# Designing a nanobody against UPF0250 protein EYN54_08210

The target, UPF0250 protein EYN54_08210 from Methylococcales: MTEHTSLLDFPCSFALKVVGHSSPTLKDTVLTIIQNHVAEIDKSTVKSRPSKNGKYTALTVTIVATSQVQLDAIYHDLTDCDAIVMAL

The starting nanobody, 120 residues long: QVQLQESGGGLVQPGGSLRLSCAASGSLSSMNQVGWYRQDPGKGRELVALINSYGIRKYAGSVKGRFTISRDNAKNTVYLEMSSLKPEDTAVYYCNAKRYDSDYDVSEFWGQGTQVTVSS

The two are predicted to dock like this:
Amino acid sequence: MTEHTSLLDFPCSFALKVVGHSSPTLKDTVLTIIQNHVAEIDKSTVKSRPSKNGKYTALTVTIVATSQVQLDAIYHDLTDCDAIVMAL
Amino acid sequence: QVQLQESGGGLVQPGGSLRLSCAASGSLSSMNQVGWYRQDPGKGRELVALINSYGIRKYAGSVKGRFTISRDNAKNTVYLEMSSLKPEDTAVYYCNAKRYDSDYDVSEFWGQGTQVTVSS
């Protein structure tokens, strides 16, 4: 449902939040997926926070989004990934 | 607390079709992800299909092209349309819903399950 999604003024800074199963490879997996769709990611700005019980890890990856088509493609690929529980 | 109740299971012949429904007692629109899992006796639950709050769908490879997941937030219901059913689709099917909590945790809710049997 996109009723609450306003038209973004592209290009814009967009914070992707991704929750996955905690693992040593989760961050690299998520970044690889996002990098297929964006020119570059400043990896020093990636935020990572484990859940209280350590089962999940939330990553925030800030990108310059250039179109709604780009964002939709990223969310599709994140959703298809088994290591990822949900993309927010 | 959200309660999930499945219906629509039953006995069907190979090649047949079934529609599973999952009614939620709470707001389904608050869930970040809903889906269907299935389980054979003595085995773990495996993902069949999910749909997230953006409407993006994911399917297990074994059901792709034969099953379709949908959700109707107004009716608080998730559906699984199953076609071209095979004996290997025989399982208990469980509805599942997940919500991201502010504490960086995931709340997970399960239904009681509905039996699907594909046999002559």
């Amino acid at each position: 449902m996109t009723e609450h999604t306003s038209l973004l003024d592209f290009p814009c800074s967009f914070a992707l939040k991704v929750v996955g199963h905690s693992s040593p490879t989760l961050k690299d997996t998520v970044l690889t997926i996002i990098q297929n769709h964006v020119a570059e990611i400043d990896k020093s700005t990636v935020k990572s926070r484990p859940s209280k019980n350590g089962k999940y890890t939330a990553l925030t990856v800030t990108i310059v989004a250039t179109s709604q088509v780009q964002l939709d493609a990223i969310y599709h690929d994140l959703t298809d990934c088994d290591a990822i529980v949900m993309a927010l | 607390q959200v309660q999930l109740q499945e219906s629509g299971g039953g006995l069907v012949q190979p090649g047949g079709s079934l529609r599973l429904s999952c009614a939620a007692s709470g707001s389904l629109s608050s869930m970040n992800q809903v889906g269907w899992y299935r389980q054979d006796p003595g085995k773990g639950r495996e993902l069949v299909a999910l749909i997230n709050s953006y409407g993006i769908r994911k399917y297990a490879g074994s059901v792709k092209g034969r099953f379709t997941i949908s959700r109707d937030n107004a009716k608080n219901t998730v559906y699984l349309e199953m076609s071209s059913l095979k004996p290997e689709d025989t399982a208990v099917y469980y509805c599942n819903a997940k919500r991201y909590d502010s504490d960086y945790d995931v709340s997970e809710f399960w239904g009681q399950g509905t039996q699907v049997t594909v046999s002559s």

Residues are numbered sequentially along each chain, rather than by an antibody scheme. Every structure and binding outcome here was predicted, and none was measured.

The starting site spanned a helix and neighboring strands of the target. The binder's CDR2 loop lay against target Tyr75, His76, Thr79 and Asp80 on the helix. CDR1 met the target's last strand at Met86 and Leu88. CDR3 reached across the strands to target Lys17, Val19, Arg49, Ser51 and Tyr56. Each candidate was made from, and compared with, the best design so far.

## 1. Gln33 to Glu

The predicted grip of the Gln33 to Glu variant on the target loosened. In CDR1, glutamine had only grazed target Val85 and Met86, and glutamate made equally faint contact with target Thr79 and Val85. The binder shifted, and its Lys58 stopped packing on target Asp80. A charge without a partner may have been costly in this pose. The starting design was retained.

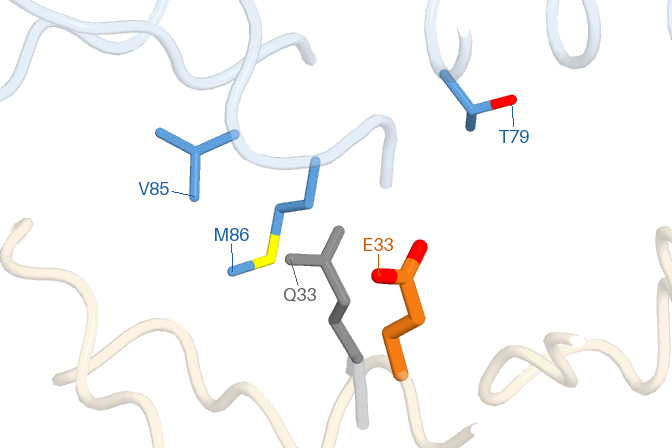
Gln33 to Glu near target Thr79, Val85 and Met86, with the old side chain gray, the new one orange and target residues blue. The close-ups each come from a single predicted structure, whose polar contacts are dashed; only those that persist from model to model count as bonds in the text.

## 2. Tyr54 to Arg

The next mutation modeled was Tyr54 to Arg, and it appeared to enhance binding. This CDR2 tyrosine had packed on target Tyr75 and Leu88. Arginine still packed on Tyr75, and added hydrogen bonds to it and to the Leu88 backbone. A long hydrogen-bond donor plausibly suited the end of the target chain. Arg54 was carried forward.

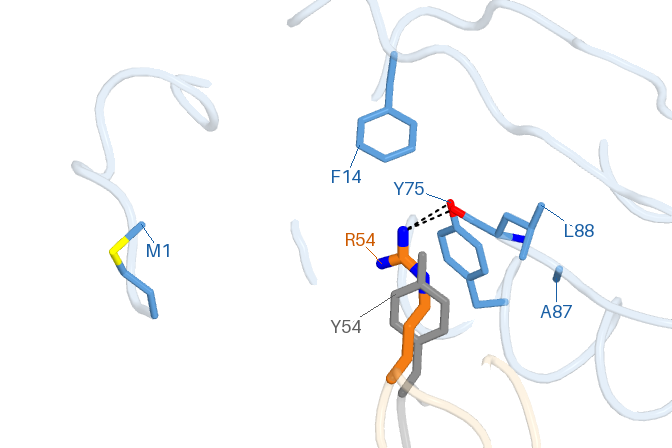
Tyr54 to Arg, with target Phe14, Tyr75, Ala87 and Leu88.

## 3. Ile56 to Met

Ile56 to Met, also in CDR2, was predicted to bind more tightly than the best design so far. Isoleucine had rested on target Tyr75, His76 and Thr79. In a shifted pose, methionine reached a hydrophobic pocket formed by target Phe14, Leu16, Leu71, Tyr75 and Leu88, probably because it is longer and unbranched.

Binder Gln33 now hydrogen-bonded to target Tyr75, and binder Leu50 packed on Tyr75 and Thr79. Binder Arg54 lost its hold on Tyr75, and binder Asn52 its bond to Thr79. Met56 was kept.

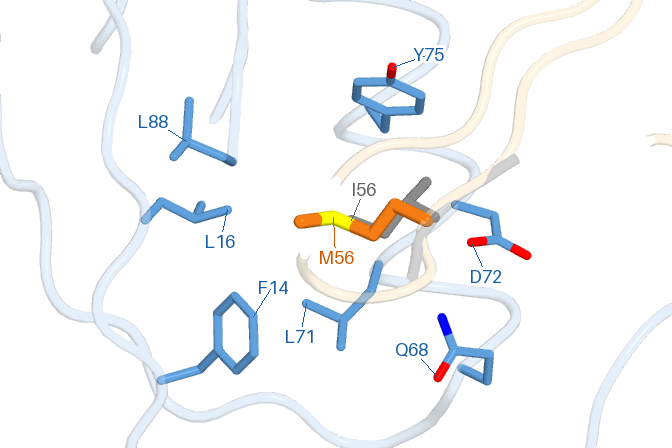
Ile56 to Met, with the old binder laid onto the new pose, among target Phe14, Leu16, Leu71, Tyr75 and Leu88.

## 4. Ser53 to Arg

When Ser53 to Arg was introduced, predicted binding held steady. The CDR2 serine had only brushed target Leu88, and arginine found no lasting partner. Leu88 lost contact with binder Asn52 and Met56 but gained binder Tyr100. Position 53 seemed to contribute little directly, and the mutation was not kept.

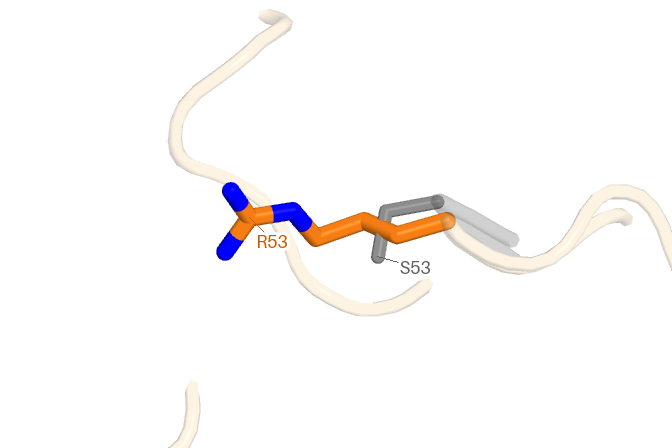
Ser53 to Arg, with the old binder laid onto the new pose and no target residue close enough to draw.

## 5. Arg57 to His

The Arg57 to His variant's modeled grip was no tighter or looser than before. The backbone of this CDR2 arginine had hydrogen-bonded to target Asp72, whereas histidine hardly reached target Thr79. As the pose moved, binder Gln33 and Leu50 left target Tyr75, but Gln33 bonded to the target Val85 backbone and binder Asn52 to Thr79. These exchanges may have balanced out. Arg57 stayed.

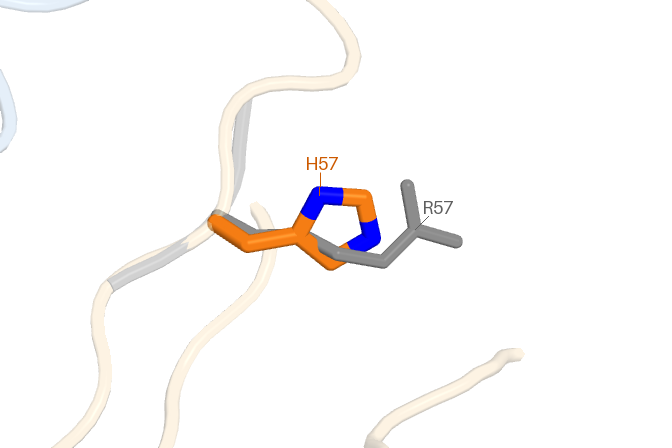
Arg57 to His, with the old binder laid onto the new pose and no target residue within drawing range.

## 6. Positions 32, 33 and 100

This candidate combined Asn32 to Asp, Gln33 to Glu and Tyr100 to Leu, and it was predicted to bind better. In CDR1, Asp32 kept target Leu88 but lost Met86, while Glu33 preserved the bond to target Tyr75, a partner it had lacked in the first candidate. In CDR3, Leu100 packed on target Val19 and Met86 as tyrosine had, and traded target Ala58 for Lys17.

Binder Lys58 also gained a bond to the target Thr79 backbone, while binder Asp105 lost one to target Ser51. Leucine may suit this largely nonpolar strand surface, but no single mutation could be credited. All three were kept.

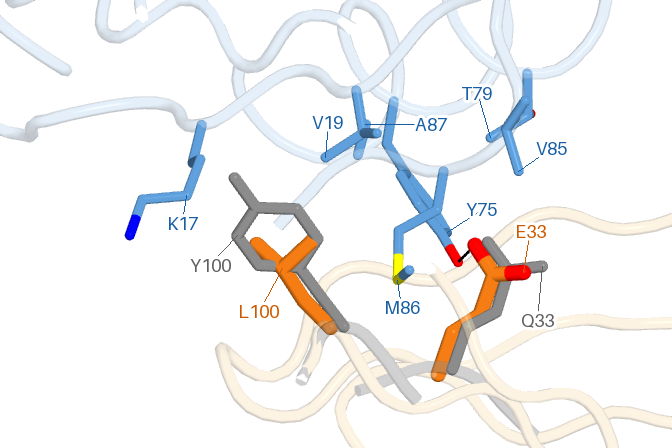
Tyr100 to Leu and Gln33 to Glu, with target Lys17, Val19, Tyr75 and Met86.

## 7. Positions 32, 50, 57 and 59

With Asp32 to Glu, Leu50 to Asp, Arg57 to Ile and Tyr59 to Asn, the predicted grip loosened greatly. Glu32 added packing on target Met86, but the three new CDR2 residues made no stable contact. The binder moved, losing Leu50's packing on target Tyr75 and Thr79 and Arg57's bonds to target His4 and Asp72. Putting a charge where leucine had covered an aromatic ring was one likely cause. None was kept.

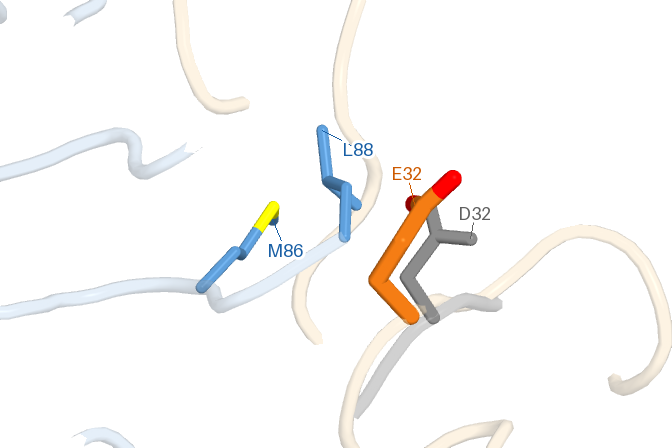
Asp32 to Glu, with the old binder laid onto the new pose, beside target Met86 and Leu88.

## 8. Met56 to Ile

The reversal Met56 to Ile was modeled next, and it appeared to impair binding severely. Isoleucine touched only target Tyr75, giving up Phe14, Leu16, Leu71 and Leu88. Binder Glu33, Leu50 and Asn52 also lost Tyr75, and new hydrogen bonds from binder Arg54 did not compensate. Since the two side chains are both hydrophobic, reach and shape probably made the difference. Met56 remained.

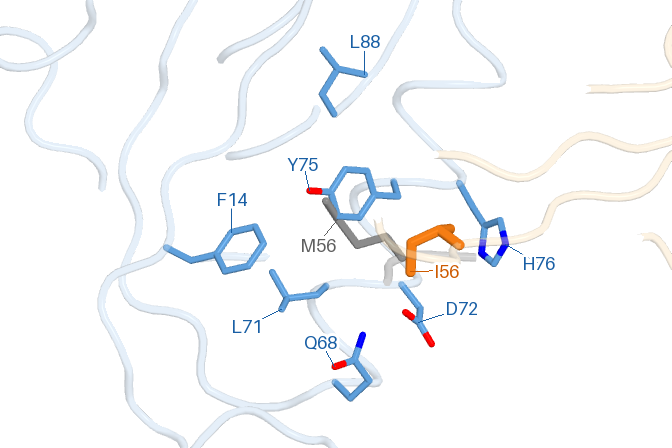
Met56 to Ile, with target Phe14, Leu71, Tyr75 and Leu88.

## 9. Tyr59 to His

Tyr59 to His was probably indistinguishable in predicted binding from the best design so far. Both rings merely skimmed target His76 from the edge of CDR2, so there was apparently little to gain or lose. Tyr59 was retained.

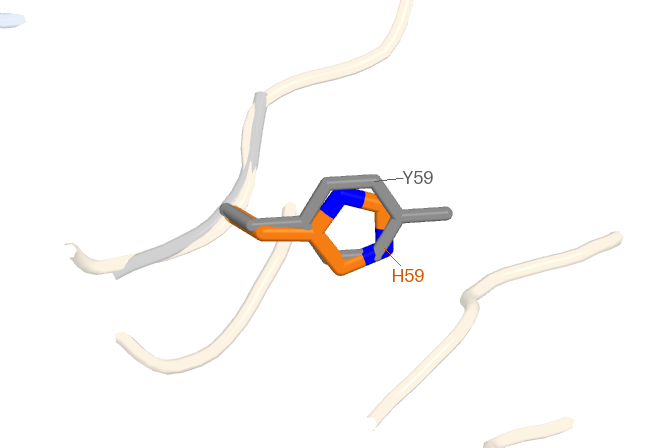
Tyr59 to His, with no target residue near enough to be drawn.

## 10. Asn52 to Met

When Asn52 to Met was introduced, predicted binding declined. This CDR2 asparagine had packed on target Tyr75 and Leu88 and hydrogen-bonded to the target Ala87 backbone. Methionine, which cannot donate such a bond, packed only on target Thr79. Binder Glu33 and Leu50 lost Tyr75 as well. A short polar side chain seemed to fit this strand edge better, and Asn52 stayed.

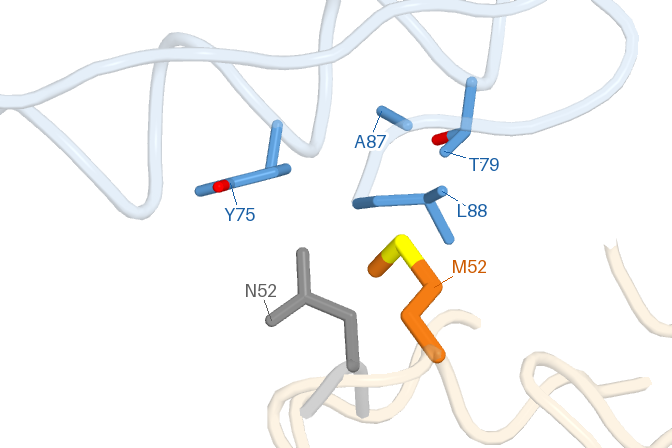
Asn52 to Met, with target Tyr75, Thr79, Ala87 and Leu88.

## 11. Positions 57, 98, 104 and 105

After Arg57 to Ser, Lys98 to Val, Tyr104 to Phe and Asp105 to Ala, the modeled grip was far looser than before. No reliable placement emerged, so the new contacts were unknown. In CDR3, Lys98 had bonded to the target Val85 backbone and packed on Met86, while Tyr104 had covered target Arg49, Ser51 and Ala58. Removing several polar groups together may have been too much, but the cause could not be isolated. The candidate was dropped.

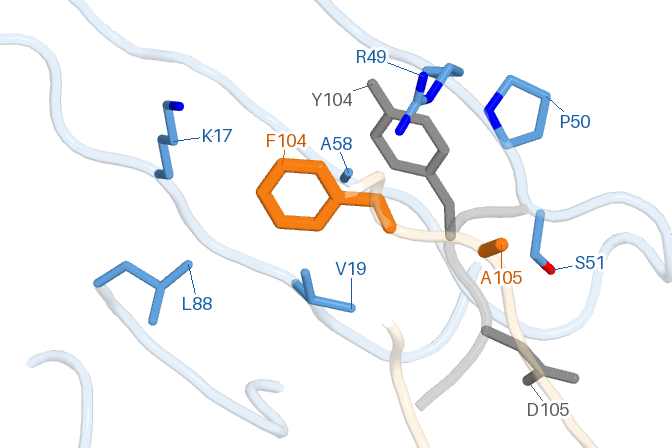
Tyr104 to Phe and Asp105 to Ala, with target Lys17, Arg49, Ser51 and Ala58.

## 12. Asp105 to Asn

The Asp105 to Asn variant was predicted to bind about the same. The CDR3 aspartate had lightly touched target Ser51, Asn53 and Tyr56. Asparagine packed on Asn53 and hydrogen-bonded to it, but a bond to a loop may gain little over a bond to water. Asp105 was retained.

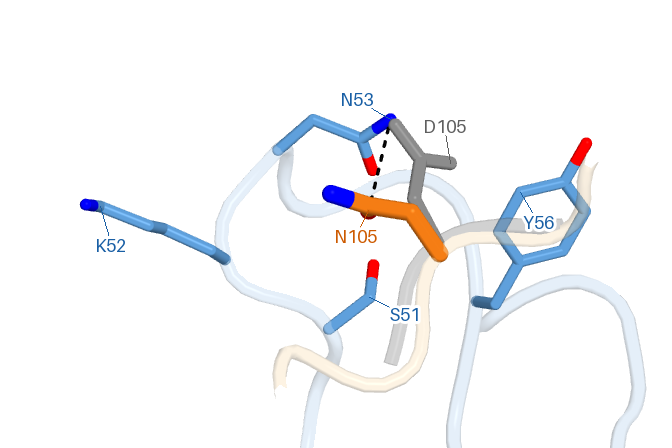
Asp105 to Asn, with target Ser51, Lys52, Asn53 and Tyr56.

## 13. Glu33 to Gln

With Glu33 to Gln, the predicted grip neither tightened nor loosened. Both side chains hydrogen-bonded to target Tyr75, so the charge seemed unnecessary in this pose. This suggested that the gain in candidate 6 owed more to its other two mutations. Glu33 stayed.

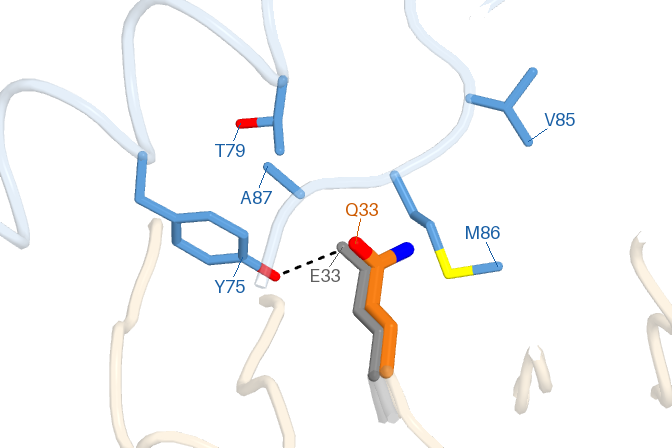
Glu33 to Gln, with target Tyr75, Thr79, Val85 and Met86.

## 14. Positions 32, 53, 54 and 55

Asp32 to Tyr, Ser53 to Gly, Arg54 to Lys and Gly55 to Leu were modeled together, and they appeared to impair binding greatly. Tyr32 gained target Met86 and a bond to the Ala87 backbone. However, Lys54 lacked Arg54's packing on target Phe14 and its bond to the Ala15 backbone, and Gly53 and Leu55 had no consistent partners. The pose shifted, taking binder Glu33 and Leu50 off target Tyr75. The responsible mutation was unclear, and none was kept.

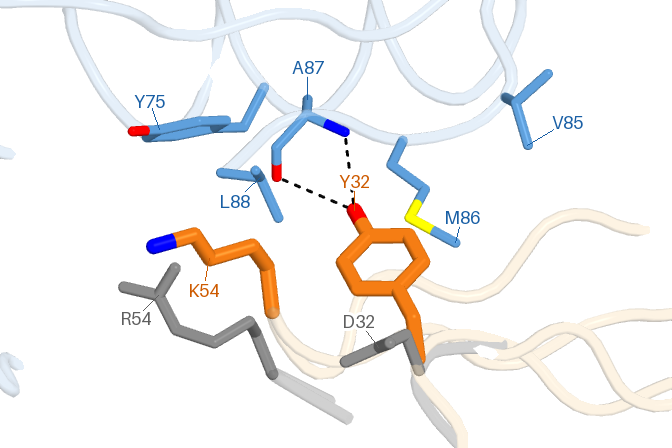
Arg54 to Lys and Asp32 to Tyr, with the old binder laid onto the new pose, near target Tyr75, Met86, Ala87 and Leu88.

## 15. Positions 53, 54, 55 and 103

Ser53 to Ala, Arg54 to Tyr, Gly55 to Leu and Asp103 to Glu together were predicted to bind more tightly than the best design so far. Tyr54 packed on target Phe14 and Leu88, as arginine had, but without the bond to Ala15. Where glycine had made only glancing contacts, Leu55 packed on target Leu7 and bonded through its backbone to target Gln68. Ala53 grazed Leu7, and Glu103 preserved the CDR3 contacts with target Lys52.

Binder Asp32 and Glu33 gained target Met86, although binder Met56 lost Leu88. Wider hydrophobic coverage may explain the gain, yet Leu55 had found no partner in candidate 14, so its context evidently mattered. All four were carried forward.

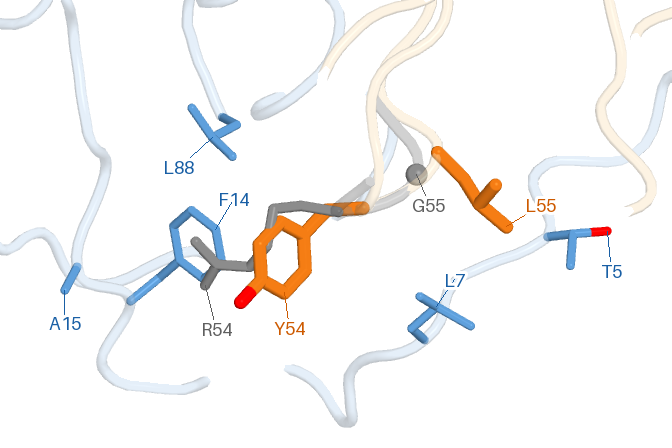
Arg54 to Tyr and Gly55 to Leu, with target Leu7, Phe14, Ala15 and Leu88.

## 16. Positions 52, 56 and 59

When Asn52 to Gln, Met56 to Tyr and Tyr59 to Glu were introduced, predicted binding declined steeply. Binder Tyr56 lay on target Tyr75 and His76, out of the pocket, perhaps because its ring was too bulky. Gln52 lost the bond to the target Ala87 backbone, and Glu59 made no lasting contact. Two positions already shown to be sensitive had changed at once. The candidate was set aside.

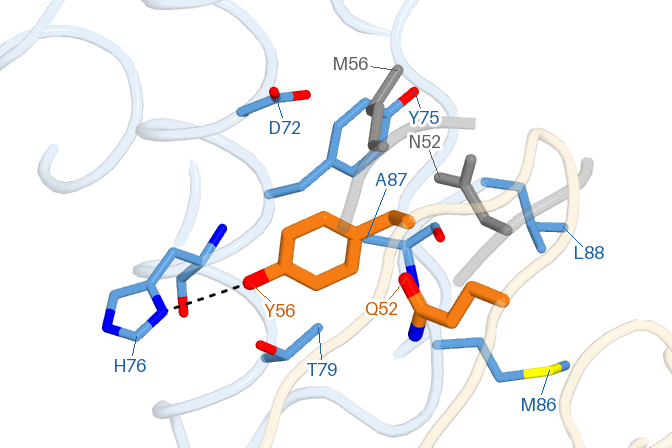
Met56 to Tyr and Asn52 to Gln, with target Tyr75, His76, Ala87 and Leu88.

## 17. Positions 50, 52, 55 and 100

With Leu50 to Ile, Asn52 to His, Leu55 to Ile and Leu100 to Tyr, the modeled grip was much looser than before. The prediction settled on no dependable pose, so contacts could not explain the result. The replaced residues had engaged target Tyr75, Ala87, Leu7 and Val19, among others, so several parts of the interface were altered together. None of the mutations was kept.

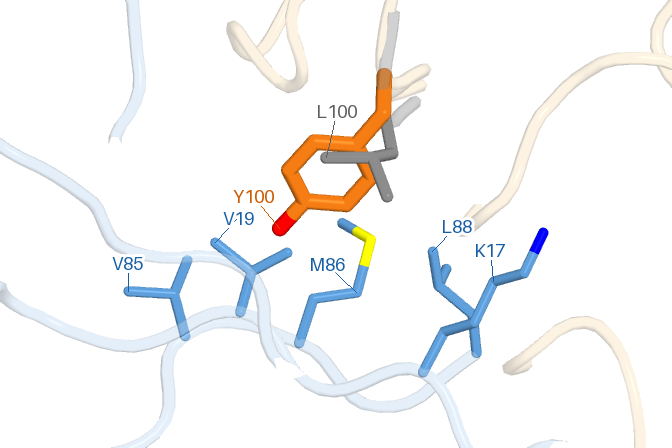
Leu100 to Tyr, with target Lys17, Val19, Met86 and Leu88.

## 18. Positions 51, 55, 59 and 106

The variant with Ile51 to Leu, Leu55 to Ile, Tyr59 to Asp and Val106 to Ala was predicted to bind far worse. In a shifted pose, Ile55 packed on target Tyr75, leaving Leu7 and Gln68, while Leu51 and Asp59 lost their faint contacts. In CDR3, the smaller Ala106 kept target Tyr56 but no longer reached Val85 or Met86. Lost packing in both loops probably contributed, and the candidate was discarded.

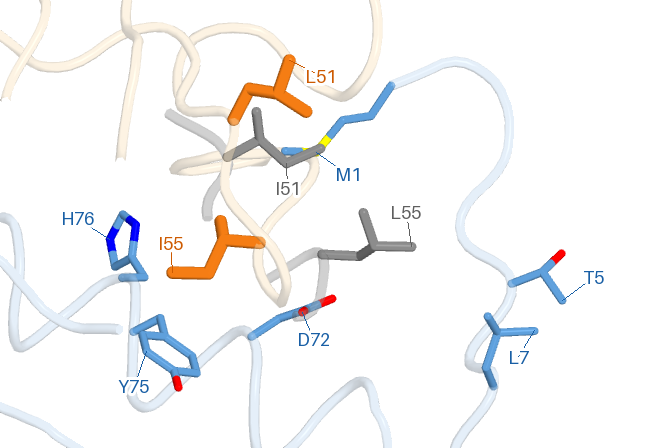
Leu55 to Ile and Ile51 to Leu, with target Leu7, Asp72, Tyr75 and His76.

## What the predictions favor

The overall best was candidate 15, which had a confidently modeled interface and was predicted to bind far better than the start.

Its sequence: QVQLQESGGGLVQPGGSLRLSCAASGSLSSMDEVGWYRQDPGKGRELVALINAYLMRKYAGSVKGRFTISRDNAKNTVYLEMSSLKPEDTAVYYCNAKRLDSEYDVSEFWGQGTQVTVSS

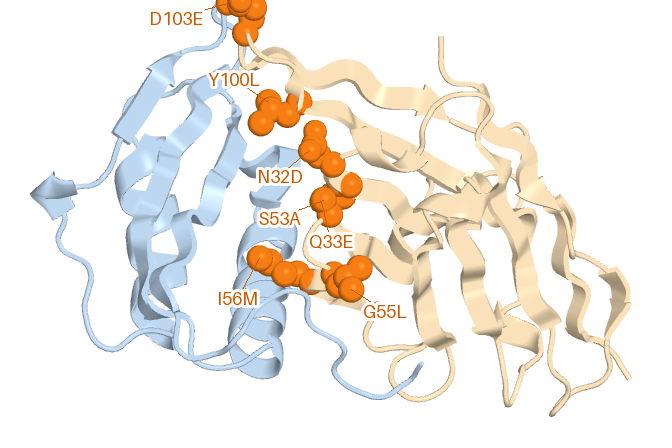
The final complex, with the target pale blue, the binder pale orange and side chains that differ from the start as orange spheres.

The predictions most clearly favored a long, flexible hydrophobic side chain at binder position 56, where methionine reached target Phe14, Leu16, Leu71 and Tyr75. Next came a short hydrogen-bonding residue at binder position 52, with asparagine meeting the target Ala87 backbone. Target Tyr75 was the hub, also packed by binder Leu50 and hydrogen-bonded by either Glu or Gln at position 33.

The supporting contacts were less well isolated. Binder Tyr54 and Leu55 covered target Phe14, Leu88 and Leu7, while binder Leu100 and Val106 supplied aliphatic packing around target Val19, Val85 and Met86. Binder Tyr104 lay against target Arg49 and Ala58. Two binder lysines added polar links, Lys58 through a salt bridge to target Asp80 and Lys98 through a bond to the Val85 backbone.

The predictions argued against branched or aromatic residues at binder position 56, larger residues at 52, and combinations that pulled the binder off target Tyr75. Single substitutions at binder positions 53, 57, 59 and 105 changed little, so the modeled returns lay mainly in fitting the hydrophobic pocket and preserving the contacts around it.